# Substitutions in a minibinder against an archaeal tryptophan synthase alpha chain

The starting design is a helical minibinder of 93 residues, set against a loop-rich surface of the tryptophan synthase alpha chain from Archaea.

Target sequence: MSRIEKAFRAVLSKGDGAFIAYVCTGDPDPHFTIEQAVRLSDAGADILELGIPFSDPVADGPVIQGAMNRALSGGFATEHIFHVLRSVRRRGVSKPIVIMTYYNPILQYGPDRFCKAAADSGADGLLVVDLPPEESAELDGLAISHGLDVIRLVAPSTSSKRLEHILSGASGFVYAVSVAGTTGARSELPSSAEELVKRVVSMTKLPVALGFGISTPEHVRAALSMGAAGVVEGSGLIAAYSSALPQRPDALDSIERHAREMKRATLRGTVTRQSAQR

Starting design: MSEEEREERERRRKERRKIAKMMIEMLKALVEAGDKIDAPILTIVFAQDAGITNAKKSRELAKKTSKMNGEEMIELLEEILEKRIKELEEADE

All structures and outcomes here come from computation, not from experiment.

The binder's second helix makes most of the contact. Its Ile41, Leu42 and Val45 meet a hydrophobic patch that includes target Leu153, Ala155, Val177 and Phe212, while its Asp49 engages target Ser157, Thr158 and Arg162. The first helix rests methionines on target Pro156 and Ser157, and the third forms salt bridges to target Asp56 and Asp130. Each round modifies the best design so far, called the parent sequence.

## Round 1: Ile41 to Met

Binder Ile41, which lies against target Ala59, Leu153 and Phe212, becomes Met. In silico, the variant performs about as well as the parent sequence, which is retained.

Met41 keeps the backbone hydrogen bond to target Ala59 and reaches Met100 and Val177, but gives up Phe212. The flexible side chain seems to trade one set of hydrophobic contacts for another of similar worth.

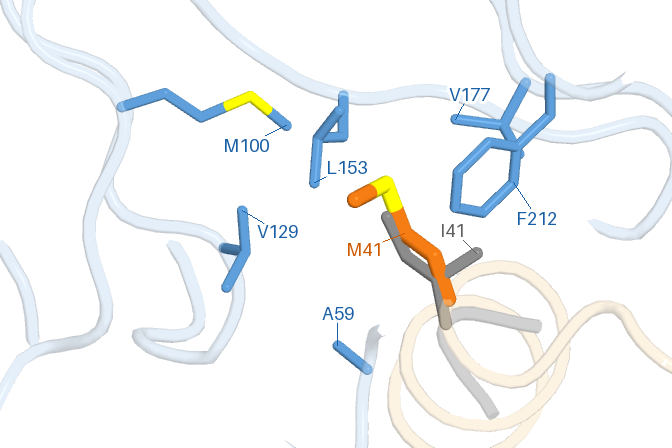
Binder Ile41 to Met, with the old side chain in gray, the new one in orange, and target residues including Met100, Leu153 and Phe212 in blue. Each close-up shows one of several predicted models, with close polar atoms joined by dashes; the text counts only contacts that most of the models share.

## Round 2: Met22 to Ile, Met26 to Trp, Ile44 to Tyr

Binder Met22 grazes target Pro156, binder Met26 rests on that proline, and binder Ile44 contacts target Ala59 and Asp130. Replacing them with Ile, Trp and Tyr leaves computed performance essentially unchanged, and none is carried forward.

Ile22 now sits on target Pro156, Trp26 spreads over target Ala155 to Ser157 and Val179, and Tyr44 exchanges target Ala59 for Tyr102. The added contact brings no net benefit, though opposing effects could be hidden.

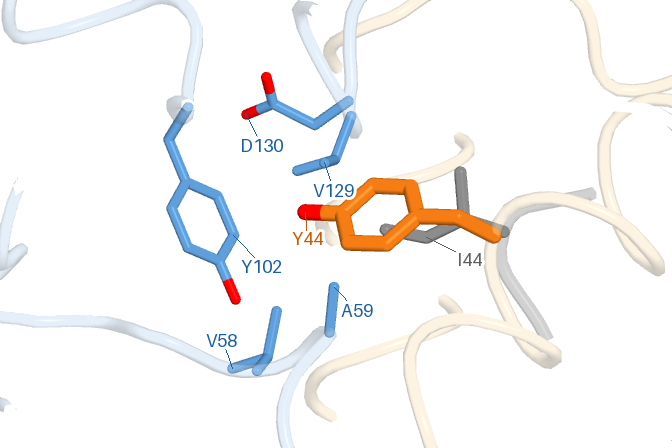
Binder Ile44 to Tyr beside target Ala59, Tyr102 and Asp130.

## Round 3: Glu15 to Leu, Met23 to Gln, Ser58 to Ala

Of these binder residues, Met23 leans on target Ser157, while Glu15 and Ser58 only brush target Ser160 and Pro132, respectively. The combination underperforms the parent sequence in silico and is dropped.

The variant cannot be placed reliably on the target, so there are no contacts to explain the decline.

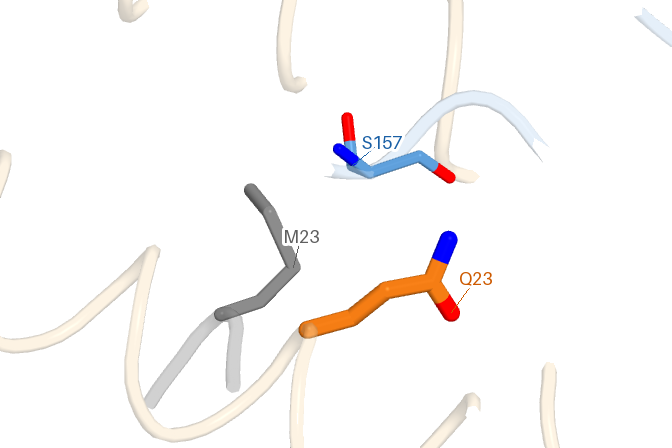
Binder Met23 to Gln, overlaid on the parent pose, next to target Ser157.

## Round 4: Asp49 to Pro

Proline replaces binder Asp49, which hydrogen-bonds to target Ser157 and Thr158 and forms a salt bridge with Arg162. This variant underperforms by a wide margin in silico, and the parent sequence stays.

No dependable pose emerges. Proline cannot reproduce the carboxylate's interactions and may also distort the second helix, so either effect could be responsible.

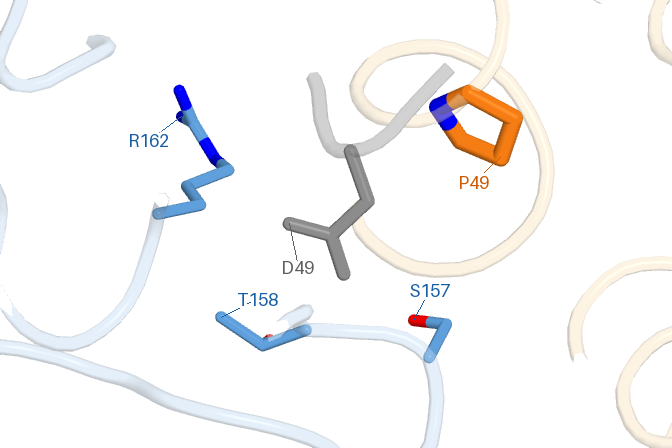
Binder Asp49 to Pro, overlaid on the parent pose, with target Ser157, Thr158 and Arg162.

## Round 5: Gln48 to Leu, Ser58 to Asp, Ala62 to Met

Binder Gln48 contacts target Pro132, which binder Ser58 just reaches, and binder Ala62 sits against target Val58. The parent sequence outperforms the triple variant in silico and is kept.

The modelled placement is uncertain. A new carboxylate near the target's acidic Asp130 and Glu135 might be unwelcome, but the substitutions cannot be separated.

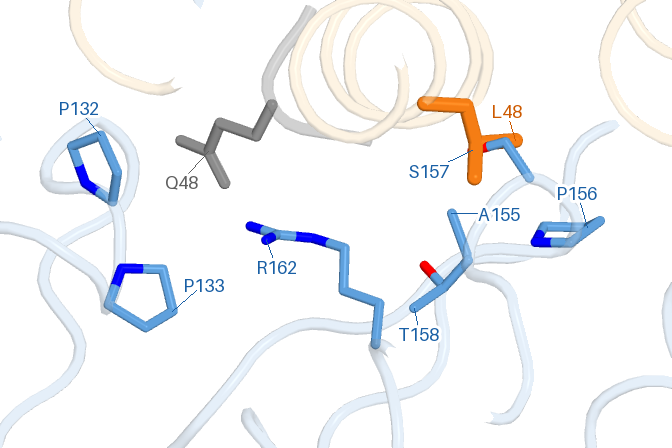
Binder Gln48 to Leu, overlaid on the parent pose, near target Pro132, Pro133 and Ala155.

## Round 6: Leu30 to Phe, Leu42 to Arg, Ile44 to Tyr

Binder Leu30 and Leu42 share target Val179, with the latter also touching target Val177, while binder Ile44 meets target Ala59 and Asp130. With all three replaced, the design heavily underperforms in silico and is set aside.

It has no trustworthy pose. Since Tyr44 is tolerated in round 2, albeit in different company, suspicion falls on Arg42, which brings charge to a hydrophobic patch. Phe30 may contribute too.

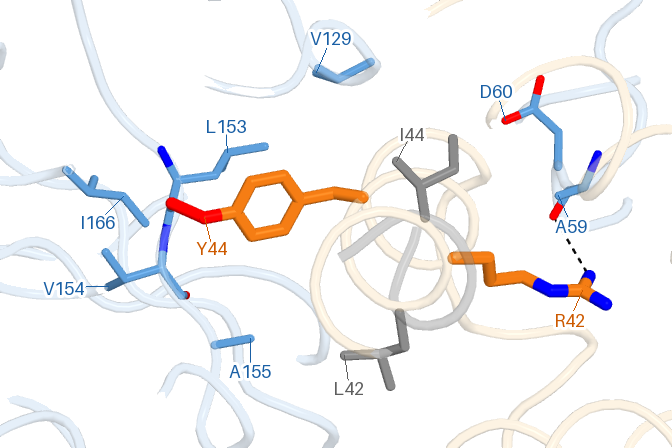
Binder Leu42 to Arg and Ile44 to Tyr, with target Ala59, Val129 and Leu153.

## Round 7: Met23 to Asn, Asp49 to Tyr, Ala55 to Arg

Binder Met23 and Asp49 both touch target Ser157, the aspartate also holding target Thr158 and Arg162. Binder Ala55 lies on target Pro132 and hydrogen-bonds through its backbone to target Glu135. In silico the parent sequence far outperforms this variant and remains in place.

The prediction settles on no clear arrangement. Losing the Asp49 network is a plausible cause, although the other substitutions may share the blame.

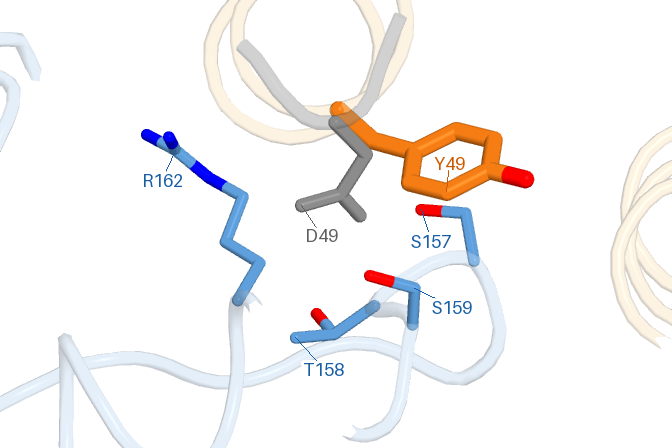
Binder Asp49 to Tyr near target Ser157, Thr158 and Arg162.

## Round 8: Pro40 to Asp, Asp49 to Ser, Ala62 to Tyr

Binder Pro40 rests on target Ala59 and Asp60, binder Asp49 ties into target Ser157, Thr158 and Arg162, and binder Ala62 touches target Val58. The triple variant greatly outperforms the parent sequence in silico and takes its place.

The pose shifts. Tyr62 lies against target Phe54, Tyr102 and Asp130, Asp40 only skims the target, and Ser49 keeps just the link to target Ser157. Binder Ile41 leaves target Ala59 and gains Met100, while binder Asp35 finds a hydrogen bond to target Ser235. New aromatic packing could drive the gain, and removing the proline may help the helix resettle, but neither is tested alone.

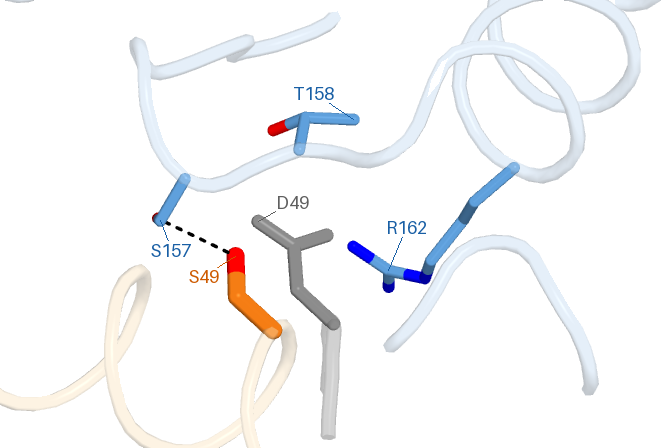
Binder Asp49 to Ser with target Ser157, Thr158 and Arg162.

## Round 9: Lys36 to Met

Binder Lys36, which has no persistent target partner, becomes Met. The result is level with the parent sequence in silico, so Lys stays.

Methionine finds no lasting contact either, which probably explains the indifference.

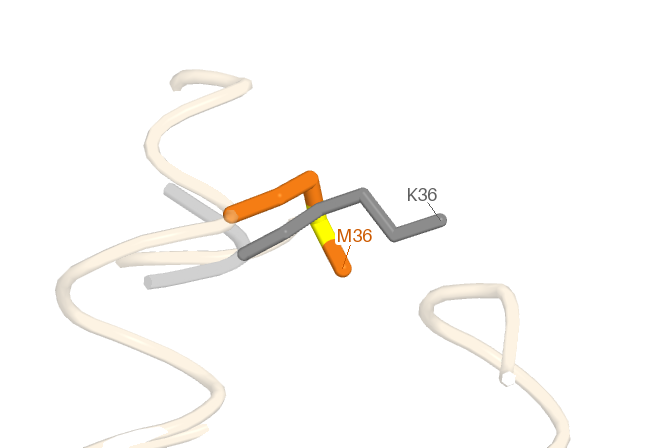
Binder Lys36 to Met, with no target residue near enough to draw.

## Round 10: Ser49 to Asp

Binder Ser49, hydrogen-bonded to target Ser157, reverts to Asp. The reversion outperforms in silico and becomes the parent sequence.

Asp49 recovers the hydrogen bonds to the side chain and backbone of target Thr158, along with the salt bridge to Arg162. A short carboxylate appears well matched to these donors and the neighboring positive charge. Round 8 therefore probably improves despite its serine.

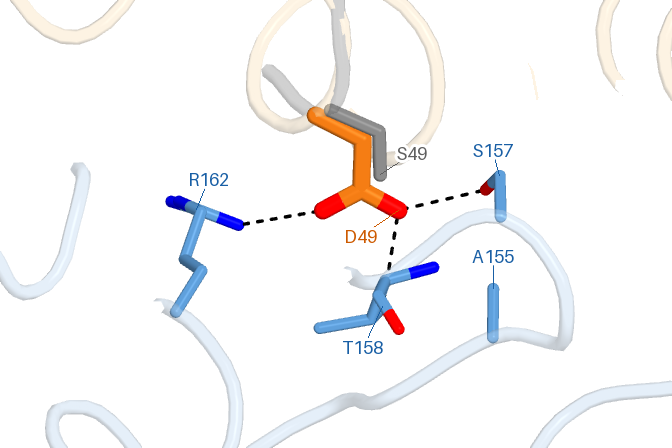
Binder Ser49 to Asp among target Ala155, Ser157, Thr158 and Arg162.

## Round 11: Leu30 to Ser, Lys36 to Val, Ile41 to Lys

In this parent, binder Leu30 covers target Val179, binder Lys36 now touches target Ser55, and binder Ile41 nestles among target Met100, Val129 and Phe212. Together the substitutions underperform severely in silico and are discarded.

Ser30 scarcely reaches target Val179, Val36 grazes target Ile64, and Lys41 remains against target Met100 and Phe212. A charge in those nonpolar surroundings and the lost leucine packing are both likely costs.

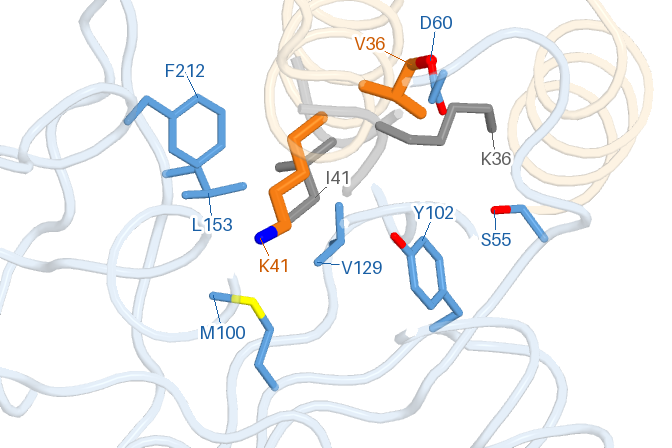
Binder Ile41 to Lys and Lys36 to Val, with target Ser55, Met100, Val129 and Phe212.

## Round 12: Ile19 to Gln, Asp49 to Gln, Ala55 to Ile

Binder Ile19 contacts target Ser157, binder Asp49 holds its restored network, and binder Ala55 meets target Glu135. In silico this set underperforms, leaving the parent sequence unchanged.

Gln19 still touches target Ser157, and Ile55 adds target Tyr103 and Leu131. Gln49 hydrogen-bonds to target Thr158 but loses Ser157 and Arg162, the likeliest source of the decline.

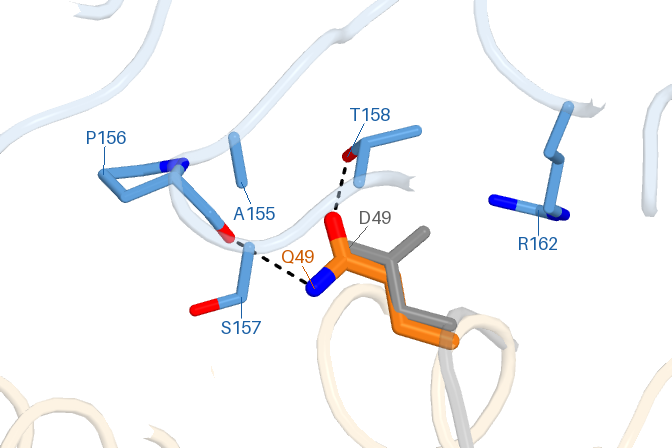
Binder Asp49 to Gln beside target Ser157, Thr158 and Arg162.

## Round 13: Asp49 to Gln

Here the only substitution is Gln for binder Asp49, the partner of target Ser157, Thr158 and Arg162. It falls far short of the parent sequence in silico and is not kept.

Gln49 retains hydrogen bonds to target Thr158 and touches Ala155, but lacks the Ser157 bond and the salt bridge. A longer, neutral amide seems a poor stand-in. The milder decline in round 12 suggests that binder Gln19 or Ile55 partly compensates there.

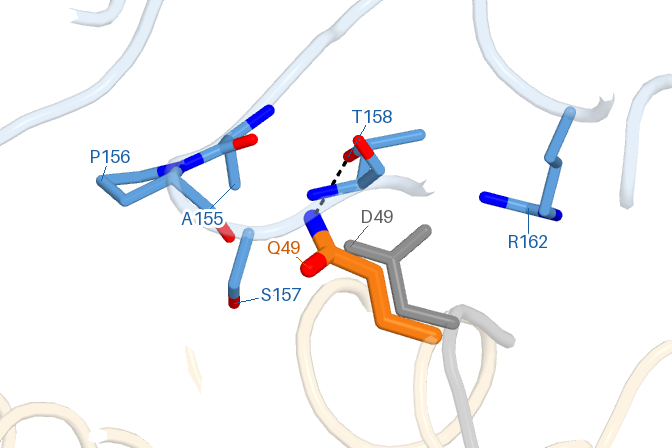
Binder Asp49 to Gln with target Ala155, Ser157, Thr158 and Arg162.

## Round 14: Asp49 to Phe

An aromatic ring replaces the same binder carboxylate facing target Ser157, Thr158 and Arg162. The variant strongly underperforms in silico, so Asp is retained.

No reliable pose is found. Phenylalanine offers neither charge nor side-chain hydrogen bonds, and its bulk probably fits this polar site badly.

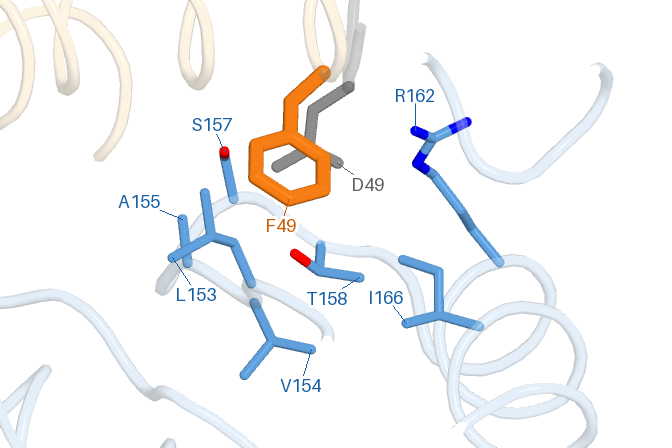
Binder Asp49 to Phe near target Ala155, Ser157, Thr158 and Arg162.

## Round 15: Ser66 to Ile

Binder Ser66, lying against target Phe54, becomes Ile. The two designs perform comparably in silico, and the parent sequence stands.

Ile66 contacts the same ring without adding a partner, so the extra hydrophobic bulk apparently buys little.

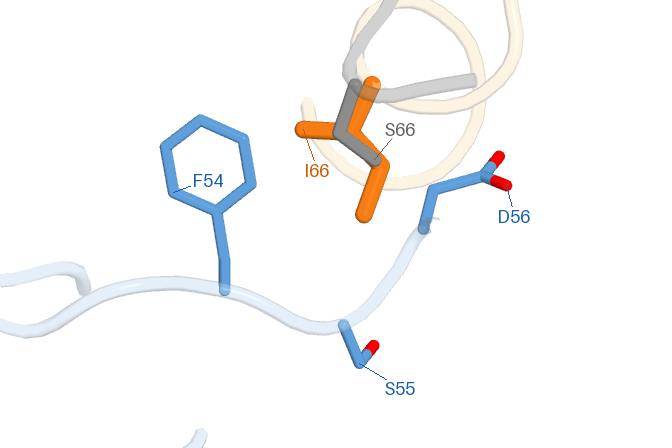
Binder Ser66 to Ile beside target Phe54, Ser55 and Asp56.

## The resulting design

The best design comes from round 10. It differs from the start by Pro40 to Asp and Ala62 to Tyr, far outperforms it in silico, and has a confidently predicted interface.

Final sequence: MSEEEREERERRRKERRKIAKMMIEMLKALVEAGDKIDADILTIVFAQDAGITNAKKSRELYKKTSKMNGEEMIELLEEILEKRIKELEEADE

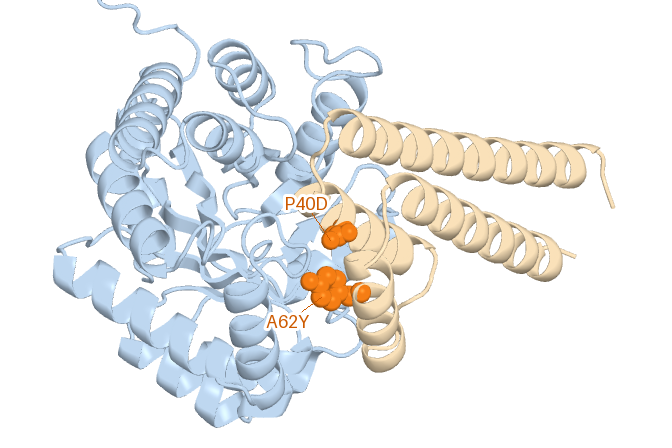
The final complex, with the target in pale blue, the binder in pale orange, and the substituted binder side chains Asp40 and Tyr62 as orange spheres.

## What this target wants from a binder

The predictions most clearly favor Asp at binder position 49, facing target Ser157, Thr158 and Arg162. Ser does less well there, and Gln, Phe and Pro do far worse. They also favor binder Tyr62, against target Phe54 and Tyr102, together with binder Asp40, although the shares of that pair remain unresolved.

Nonpolar side chains appear preferred at binder positions 30, 41 and 42, which cover target Met100, Val129, Val179 and Phe212. Variants placing Lys at 41 or Arg at 42 fare very poorly, though each carries other substitutions. More hydrophobic residues at binder positions 36 and 66 bring no predicted gain. Overall, the models favor keeping the aspartate's polar network and the tyrosine's aromatic contacts while avoiding positive charge in the hydrophobic center.